Interviewer: The target is a DUF1330 domain-containing protein from Comamonadaceae: MTAYAVGLLNDLKVGPDIVRYLEHIDASLTPYGGAFLVHGTRPQMKEGVFTGDCIIISFPTMKLAQDWYDSEDYAALIPLRAANAQSTIFLLEGVESGYRAASLLDKLKMT

The starting design is a 92-residue minibinder: MRRRRSLPYPLYTFRLNDGSVARVPQVLSEDDDRYIVYFSIYVREDGELRPWRPFVEVAKEPLSEEEILEKLRKKTGRPSLTAKEVRVRERR

Co-folded model of the target and the binder:
Amino acid sequence: MTAYAVGLLNDLKVGPDIVRYLEHIDASLTPYGGAFLVHGTRPQMKEGVFTGDCIIISFPTMKLAQDWYDSEDYAALIPLRAANAQSTIFLLEGVESGYRAASLLDKLKMT
Amino acid sequence: MRRRRSLPYPLYTFRLNDGSVARVPQVLSEDDDRYIVYFSIYVREDGELRPWRPFVEVAKEPLSEEEILEKLRKKTGRPSLTAKEVRVRERR
């Protein structure tokens, strides 16, 4: 099952440390099959308030996403990002092929 | 000479006496001439590790094991924290 790493970054300050983070993050992802789906685009807000950046990275499995986040190579990069943005980072699983939103009604036990 | 500052030096990983786990990478900032120290903490609650609020410190030199423990004690409000196991990845 495909997994995702999502980053919500507020108050990002781009300087040499962020440049260094960007120069090394691809190499940290490669051993784990990580691939950017969303990076560097400004959210087009429809409802609510969010003024930061949203980053989405896909991984072939949740275990690979977890191993990436916990890797020593990525650990070395975290301070560069964390000191220069208010970060919210989480991992989540996707859905299987052919998933329909209505199937969520069974999980909610509400109709 | 030091040619690459792509890795934190040192990276500490702690297993603490209360069952908590802390990972503490340290990286020399190129924006200024100080180390950024990132504290990632997982606290054991009801037999499960849960993330606790991470925090950042800056320092002129990398923090030692004992300096890291002291900051953990102050930040978490747990003055009796001790390390049952410490792993460190150093520059080389």

Where do they meet?

Designer: On a mostly helical surface of the target. Binder Pro25, Val27, Ile36 and Tyr38 surround target Pro79, in a nonpolar patch running from Ala75 to Ala83. At the polar edges, binder Ser29 hydrogen-bonds to target Asp17, and binder Glu30 and Arg89 form salt bridges with target Arg20 and Glu72, respectively. All structures and outcomes here are computed predictions, not measurements.

Interviewer: What do L7M, L28F and I36L do together?

Designer: They are predicted to impair binding severely. In the starting design, binder Leu7 grazes target Ala76, the Leu28 backbone bonds to target Arg20, and Ile36 rests against target Pro79 and Ala83. The candidate cannot be placed reliably, so no single mutation can be blamed.

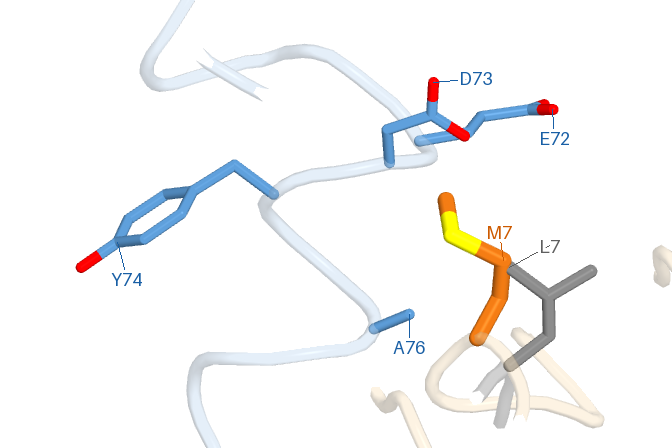
L7M overlaid on the parent pose near target Glu72 and Ala76, with the old side chain gray, the new one orange and target residues blue. Dashes in these pictures mark polar contacts in a single prediction; the discussion ignores those that don't recur across predictions.

Interviewer: And L11R, R23M and S29V?

Designer: Predicted binding is greatly impaired, with no dependable pose. Methionine and valine cannot make the side-chain hydrogen bonds from binder Arg23 to the target's Asp70 backbone and from binder Ser29 to target Asp17. That may matter, as may charging binder position 11, near target Glu72 and Ala75.

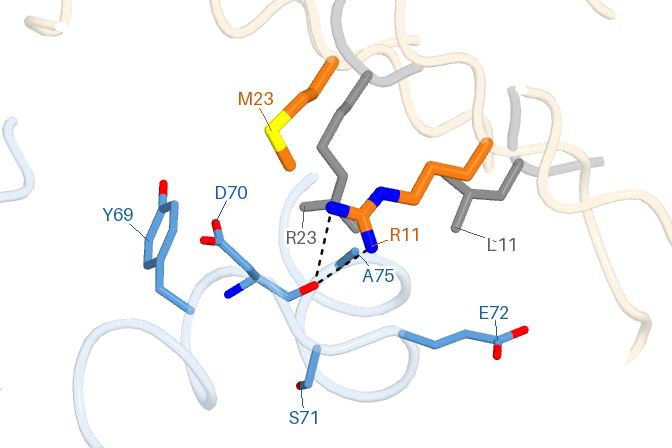
R23M and L11R beside target Asp70, Glu72 and Ala75.

Interviewer: What about V27F, E30K and D31V?

Designer: These are predicted to impair binding sharply, leaving the placement uncertain. Lysine puts a positive charge where binder Glu30 pairs with target Arg20, and phenylalanine may crowd target Pro79 and Leu80. Binder Asp31 also gives up the polar side chain it holds against target Pro16 and Asp17.

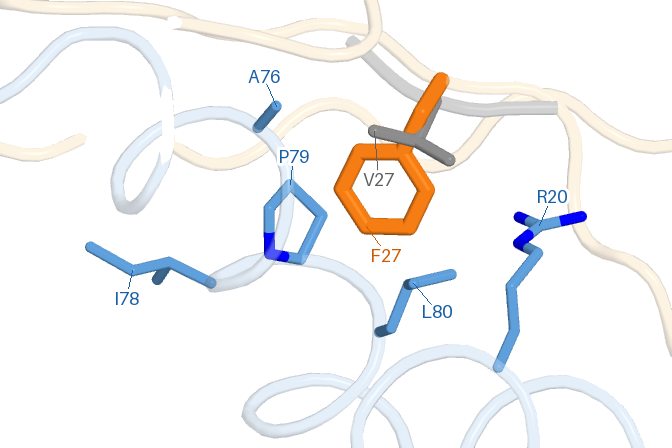
V27F overlaid on the parent pose near target Pro79 and Leu80.

Interviewer: How do R23Q, P25A and R89F fare?

Designer: A large impairment is predicted, and no clear pose emerges. Phenylalanine cannot keep binder Arg89's salt bridge to target Glu72. Glutamine may not reach the target's Asp70 backbone, and alanine offers target Ala75 and Pro79 less surface than proline.

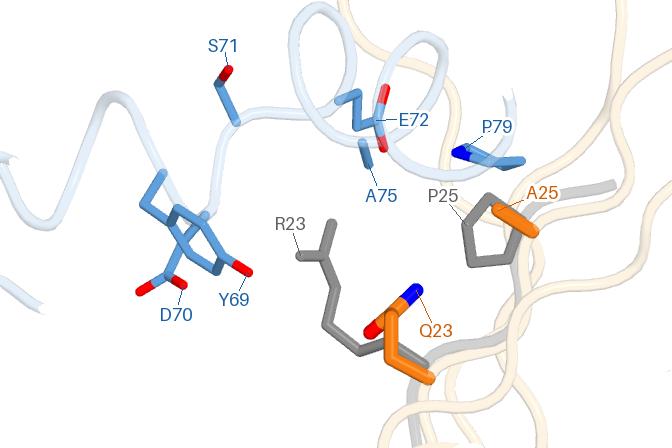
R23Q and P25A overlaid on the parent pose near target Asp70, Ala75 and Pro79.

Interviewer: What happens with P8F, R23Y and L28I?

Designer: They too are predicted to impair binding heavily. Aromatic rings replace binder Pro8, against target Ala76, and binder Arg23, bonded to the target backbone. They may be too bulky, but without a trustworthy pose their effects, and that of L28I near target Arg20, remain unclear.

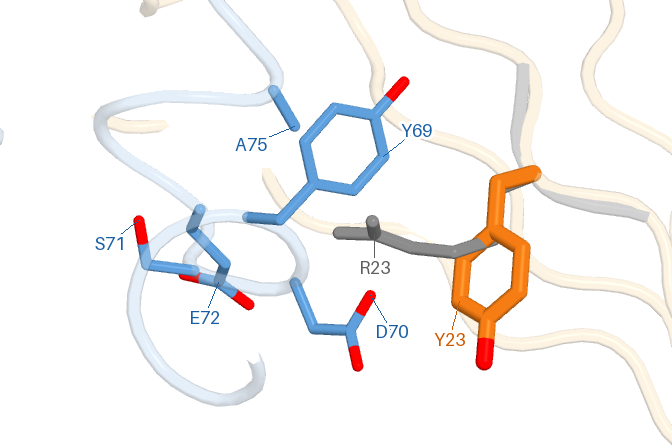
R23Y overlaid on the parent pose near target Tyr69 and Asp70.

Interviewer: And P8R, P25A and D31E?

Designer: Predicted binding is essentially unchanged, so the parent sequence stays. Binder Arg8 still meets target Ala76. Binder Ala25 keeps target Pro79 but loses Ala75, which binder Leu11 picks up. The longer binder Glu31 reaches target Gly15, yet remains near the like-charged Asp17.

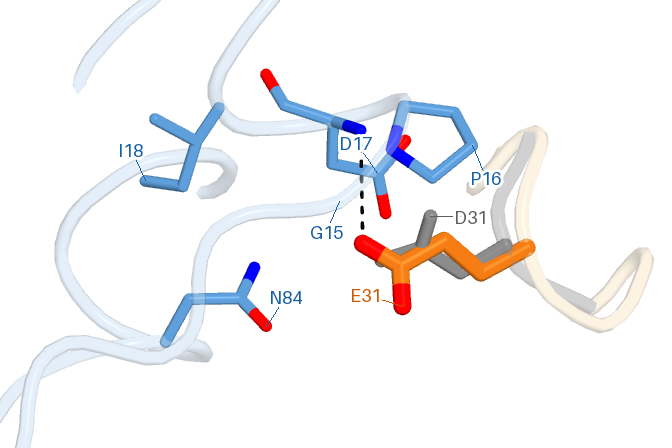
D31E beside target Gly15, Pro16 and Asp17.

Interviewer: What comes of I36L, E65L and R89K?

Designer: This candidate is predicted to improve binding and becomes the parent sequence. Binder Leu36 keeps target Pro79 and Ala83 and adds Leu80, so leucine's branching may suit this patch better. Binder Lys89 preserves the salt bridge to target Glu72, while binder Leu65 makes no lasting contact. Elsewhere, binder Glu30 settles against target Pro16 and Asp17, and binder Asp31 loses a hydrogen bond. No mutation is isolated here.

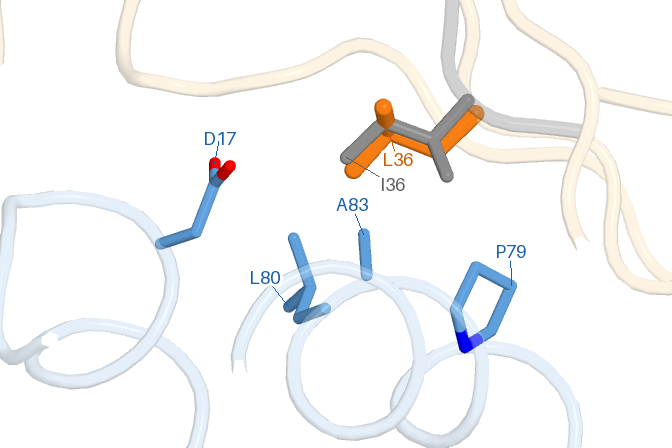
I36L beside target Pro79, Leu80 and Ala83.

Interviewer: From that parent, what about D31E, K89R and E90R?

Designer: They are predicted to impair binding strongly, with no reliable placement. The contacts do not explain it: binder Glu31 and Arg89 are tolerated together in an earlier candidate, and binder Glu90 only brushes target Glu72.

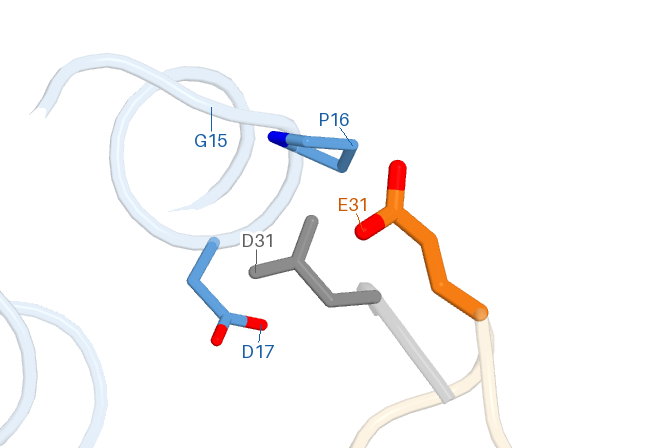
D31E overlaid on the parent pose near target Pro16 and Asp17.

Interviewer: And P25A, R87E and R92Q?

Designer: Modelled binding is badly impaired and the pose unresolved. Of the replaced binder residues, only Pro25 has steady contacts, with target Ala75 and Pro79. The other mutations make the binder less positive, which might matter near an acidic edge.

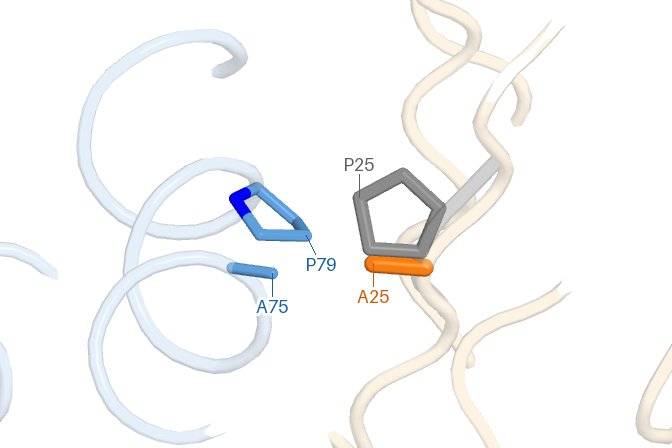
P25A beside target Ala75 and Pro79.

Interviewer: How about L11P, E30Y and L36I?

Designer: These are predicted to impair binding, though a pose survives. Binder Tyr30 still lies against target Pro16 and Arg20 but cannot form the salt bridge. Binder Ile36 loses target Leu80, binder Pro11 only skims target Ala75, and binder Lys89 loses its bridge to target Glu72. Poorer charge pairing and packing could both contribute.

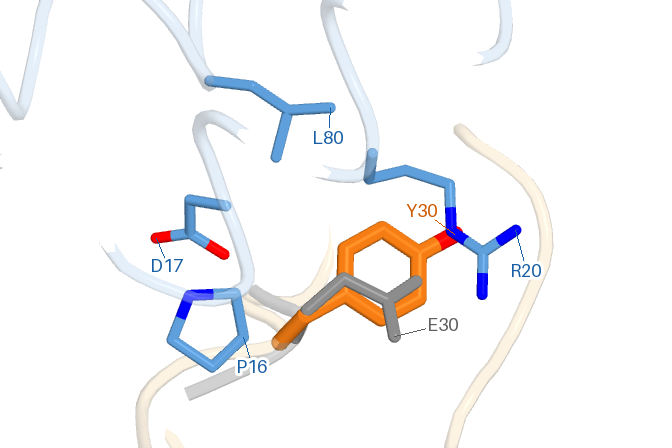
E30Y beside target Pro16, Asp17 and Arg20.

Interviewer: What do L28S, S29G and E90L give?

Designer: A severe predicted impairment, without a credible pose. Binder Leu28 and Glu90 have only glancing contacts, with target Leu80 and Glu72. Glycine removes the binder Ser29 hydroxyl that bonds to target Asp17, and may also loosen the strand.

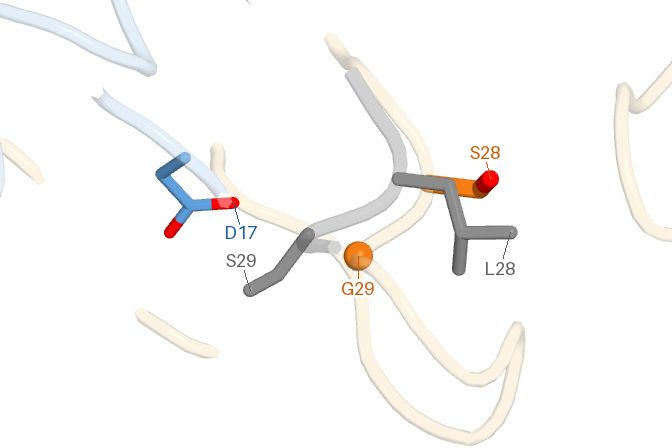
S29G and L28S overlaid on the parent pose near target Asp17.

Interviewer: What does P25A do alone?

Designer: It is predicted to impair binding greatly, and the binder no longer docks convincingly. In this parent sequence, proline apparently matters, perhaps by covering target Ala75 and Pro79 or by restraining the binder's backbone.

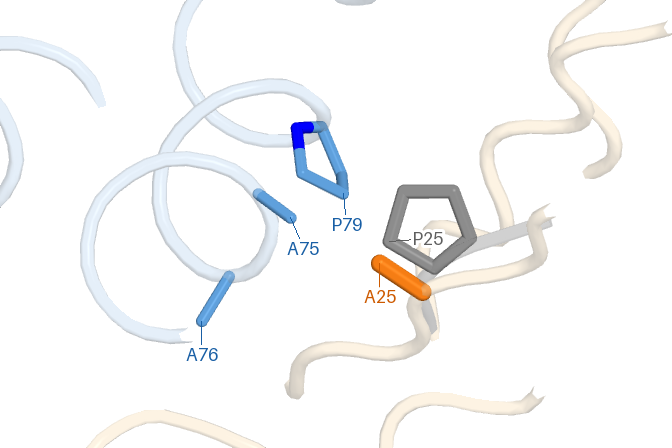
P25A beside target Ala75, Ala76 and Pro79.

Interviewer: And L11V alone?

Designer: Predicted binding is again strongly impaired, with no settled pose. Binder Leu11 only grazes target Glu72 and Ala75, so the contacts hardly explain so large an effect. The shorter valine might disturb packing within the binder.

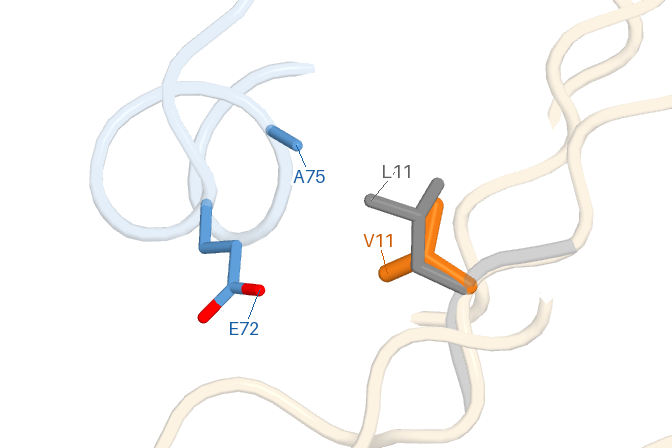
L11V overlaid on the parent pose near target Glu72 and Ala75.

Interviewer: What about R4A, P10V and P25A?

Designer: Together they are predicted to improve binding, and all enter the parent sequence. Binder Ala25 retains only target Pro79, and binder positions 4 and 10 have no steady contact before or after. However, the backbone of binder Arg5 now bonds to target His24, and binder Leu7 lies against target Arg20 and Ala76, while binder Arg23 and Glu30 lose some packing. Since P25A alone is harmful, R4A, P10V or both seem to compensate, possibly by repositioning the binder's N-terminal segment.

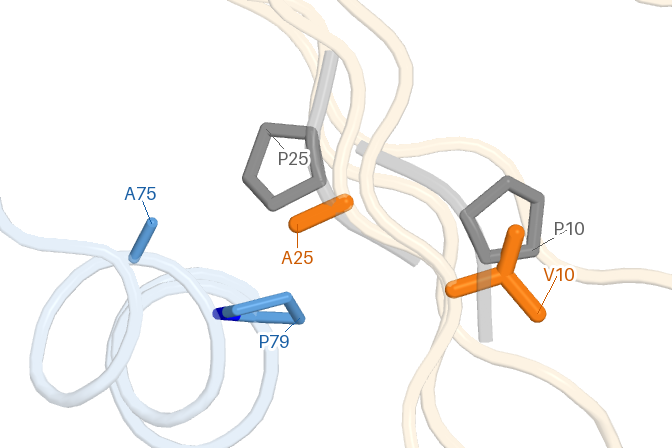
P25A and P10V with target Ala75 and Pro79.

Interviewer: How does V27T fare?

Designer: It is predicted to improve binding and is carried forward. Threonine is about valine's size and stays against target Pro79 and Leu80, while its hydroxyl adds a hydrogen bond to the target's Ala76 backbone. That is a likely reason for the gain. Binder Arg23 also gains a bond to the target's Tyr69 backbone and a salt bridge with Asp70.

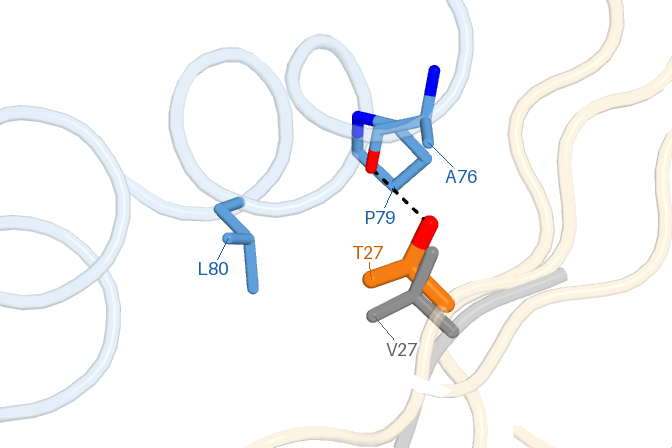
V27T beside target Ala76, Pro79 and Leu80.

Interviewer: And A25F, T27S and E30L?

Designer: They are predicted to impair binding severely. Binder Phe25 leaves target Pro79 for Glu72, Ala75 and Ala76. Binder Ser27 has no steady contact despite its hydroxyl, perhaps because it lacks threonine's methyl group or because the nearby ring displaces it. Binder Leu30 keeps its backbone bond to target Asp17 but loses the salt bridge to Arg20. These effects cannot be separated.

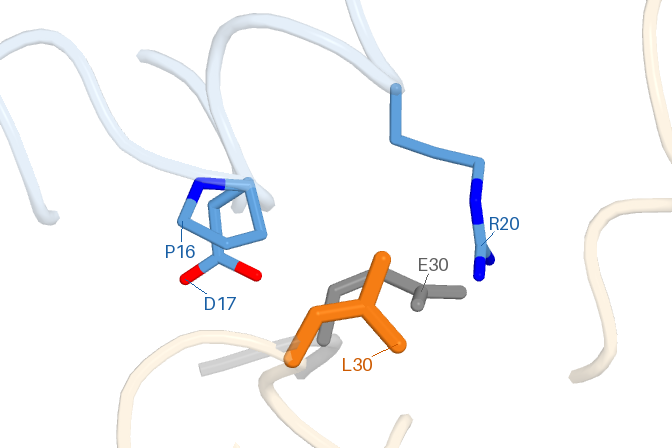
E30L beside target Pro16, Asp17 and Arg20.

Interviewer: Which design is best overall?

Designer: The one carrying R4A, P10V, P25A, V27T, I36L, E65L and R89K, predicted to bind far better than the start, with a confidently modelled interface: MRRARSLPYVLYTFRLNDGSVARVAQTLSEDDDRYLVYFSIYVREDGELRPWRPFVEVAKEPLSLEEILEKLRKKTGRPSLTAKEVRVKERR

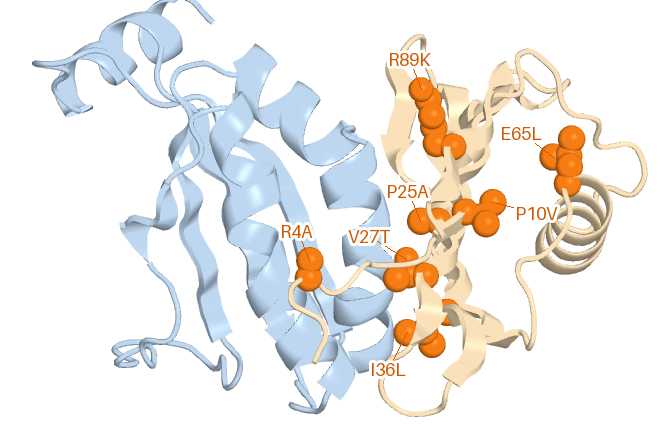
The whole final complex, with the target pale blue, the binder pale orange and side chains that differ from the start as orange spheres.

Interviewer: What does this target want from a binder?

Designer: The predictions favor close packing around target Pro79, supplied by binder Ala25, Thr27, Leu36 and Tyr38. Threonine at 27 has the clearest support, combining nonpolar contact with a bond to the target backbone. Leucine at 36 reaches target Leu80, though its benefit is never isolated. Binder Leu7 and Leu11 extend the cover over target Ala76 and Ala75.

At the edges, they favor complementary polar groups: a hydroxyl at binder position 29 for target Asp17, an acid at 30 for target Arg20, arginine at 23 for target Tyr69 and Asp70, and a basic side chain at 89 near target Glu72.

They disfavor shortening binder Leu11 to valine and, on evidence from combined mutations only, removing those polar partners or putting aromatic rings at binder positions 25 and 27. Alanine at 25 depends on context: it is predicted to impair binding alone, yet is favored alongside R4A and P10V.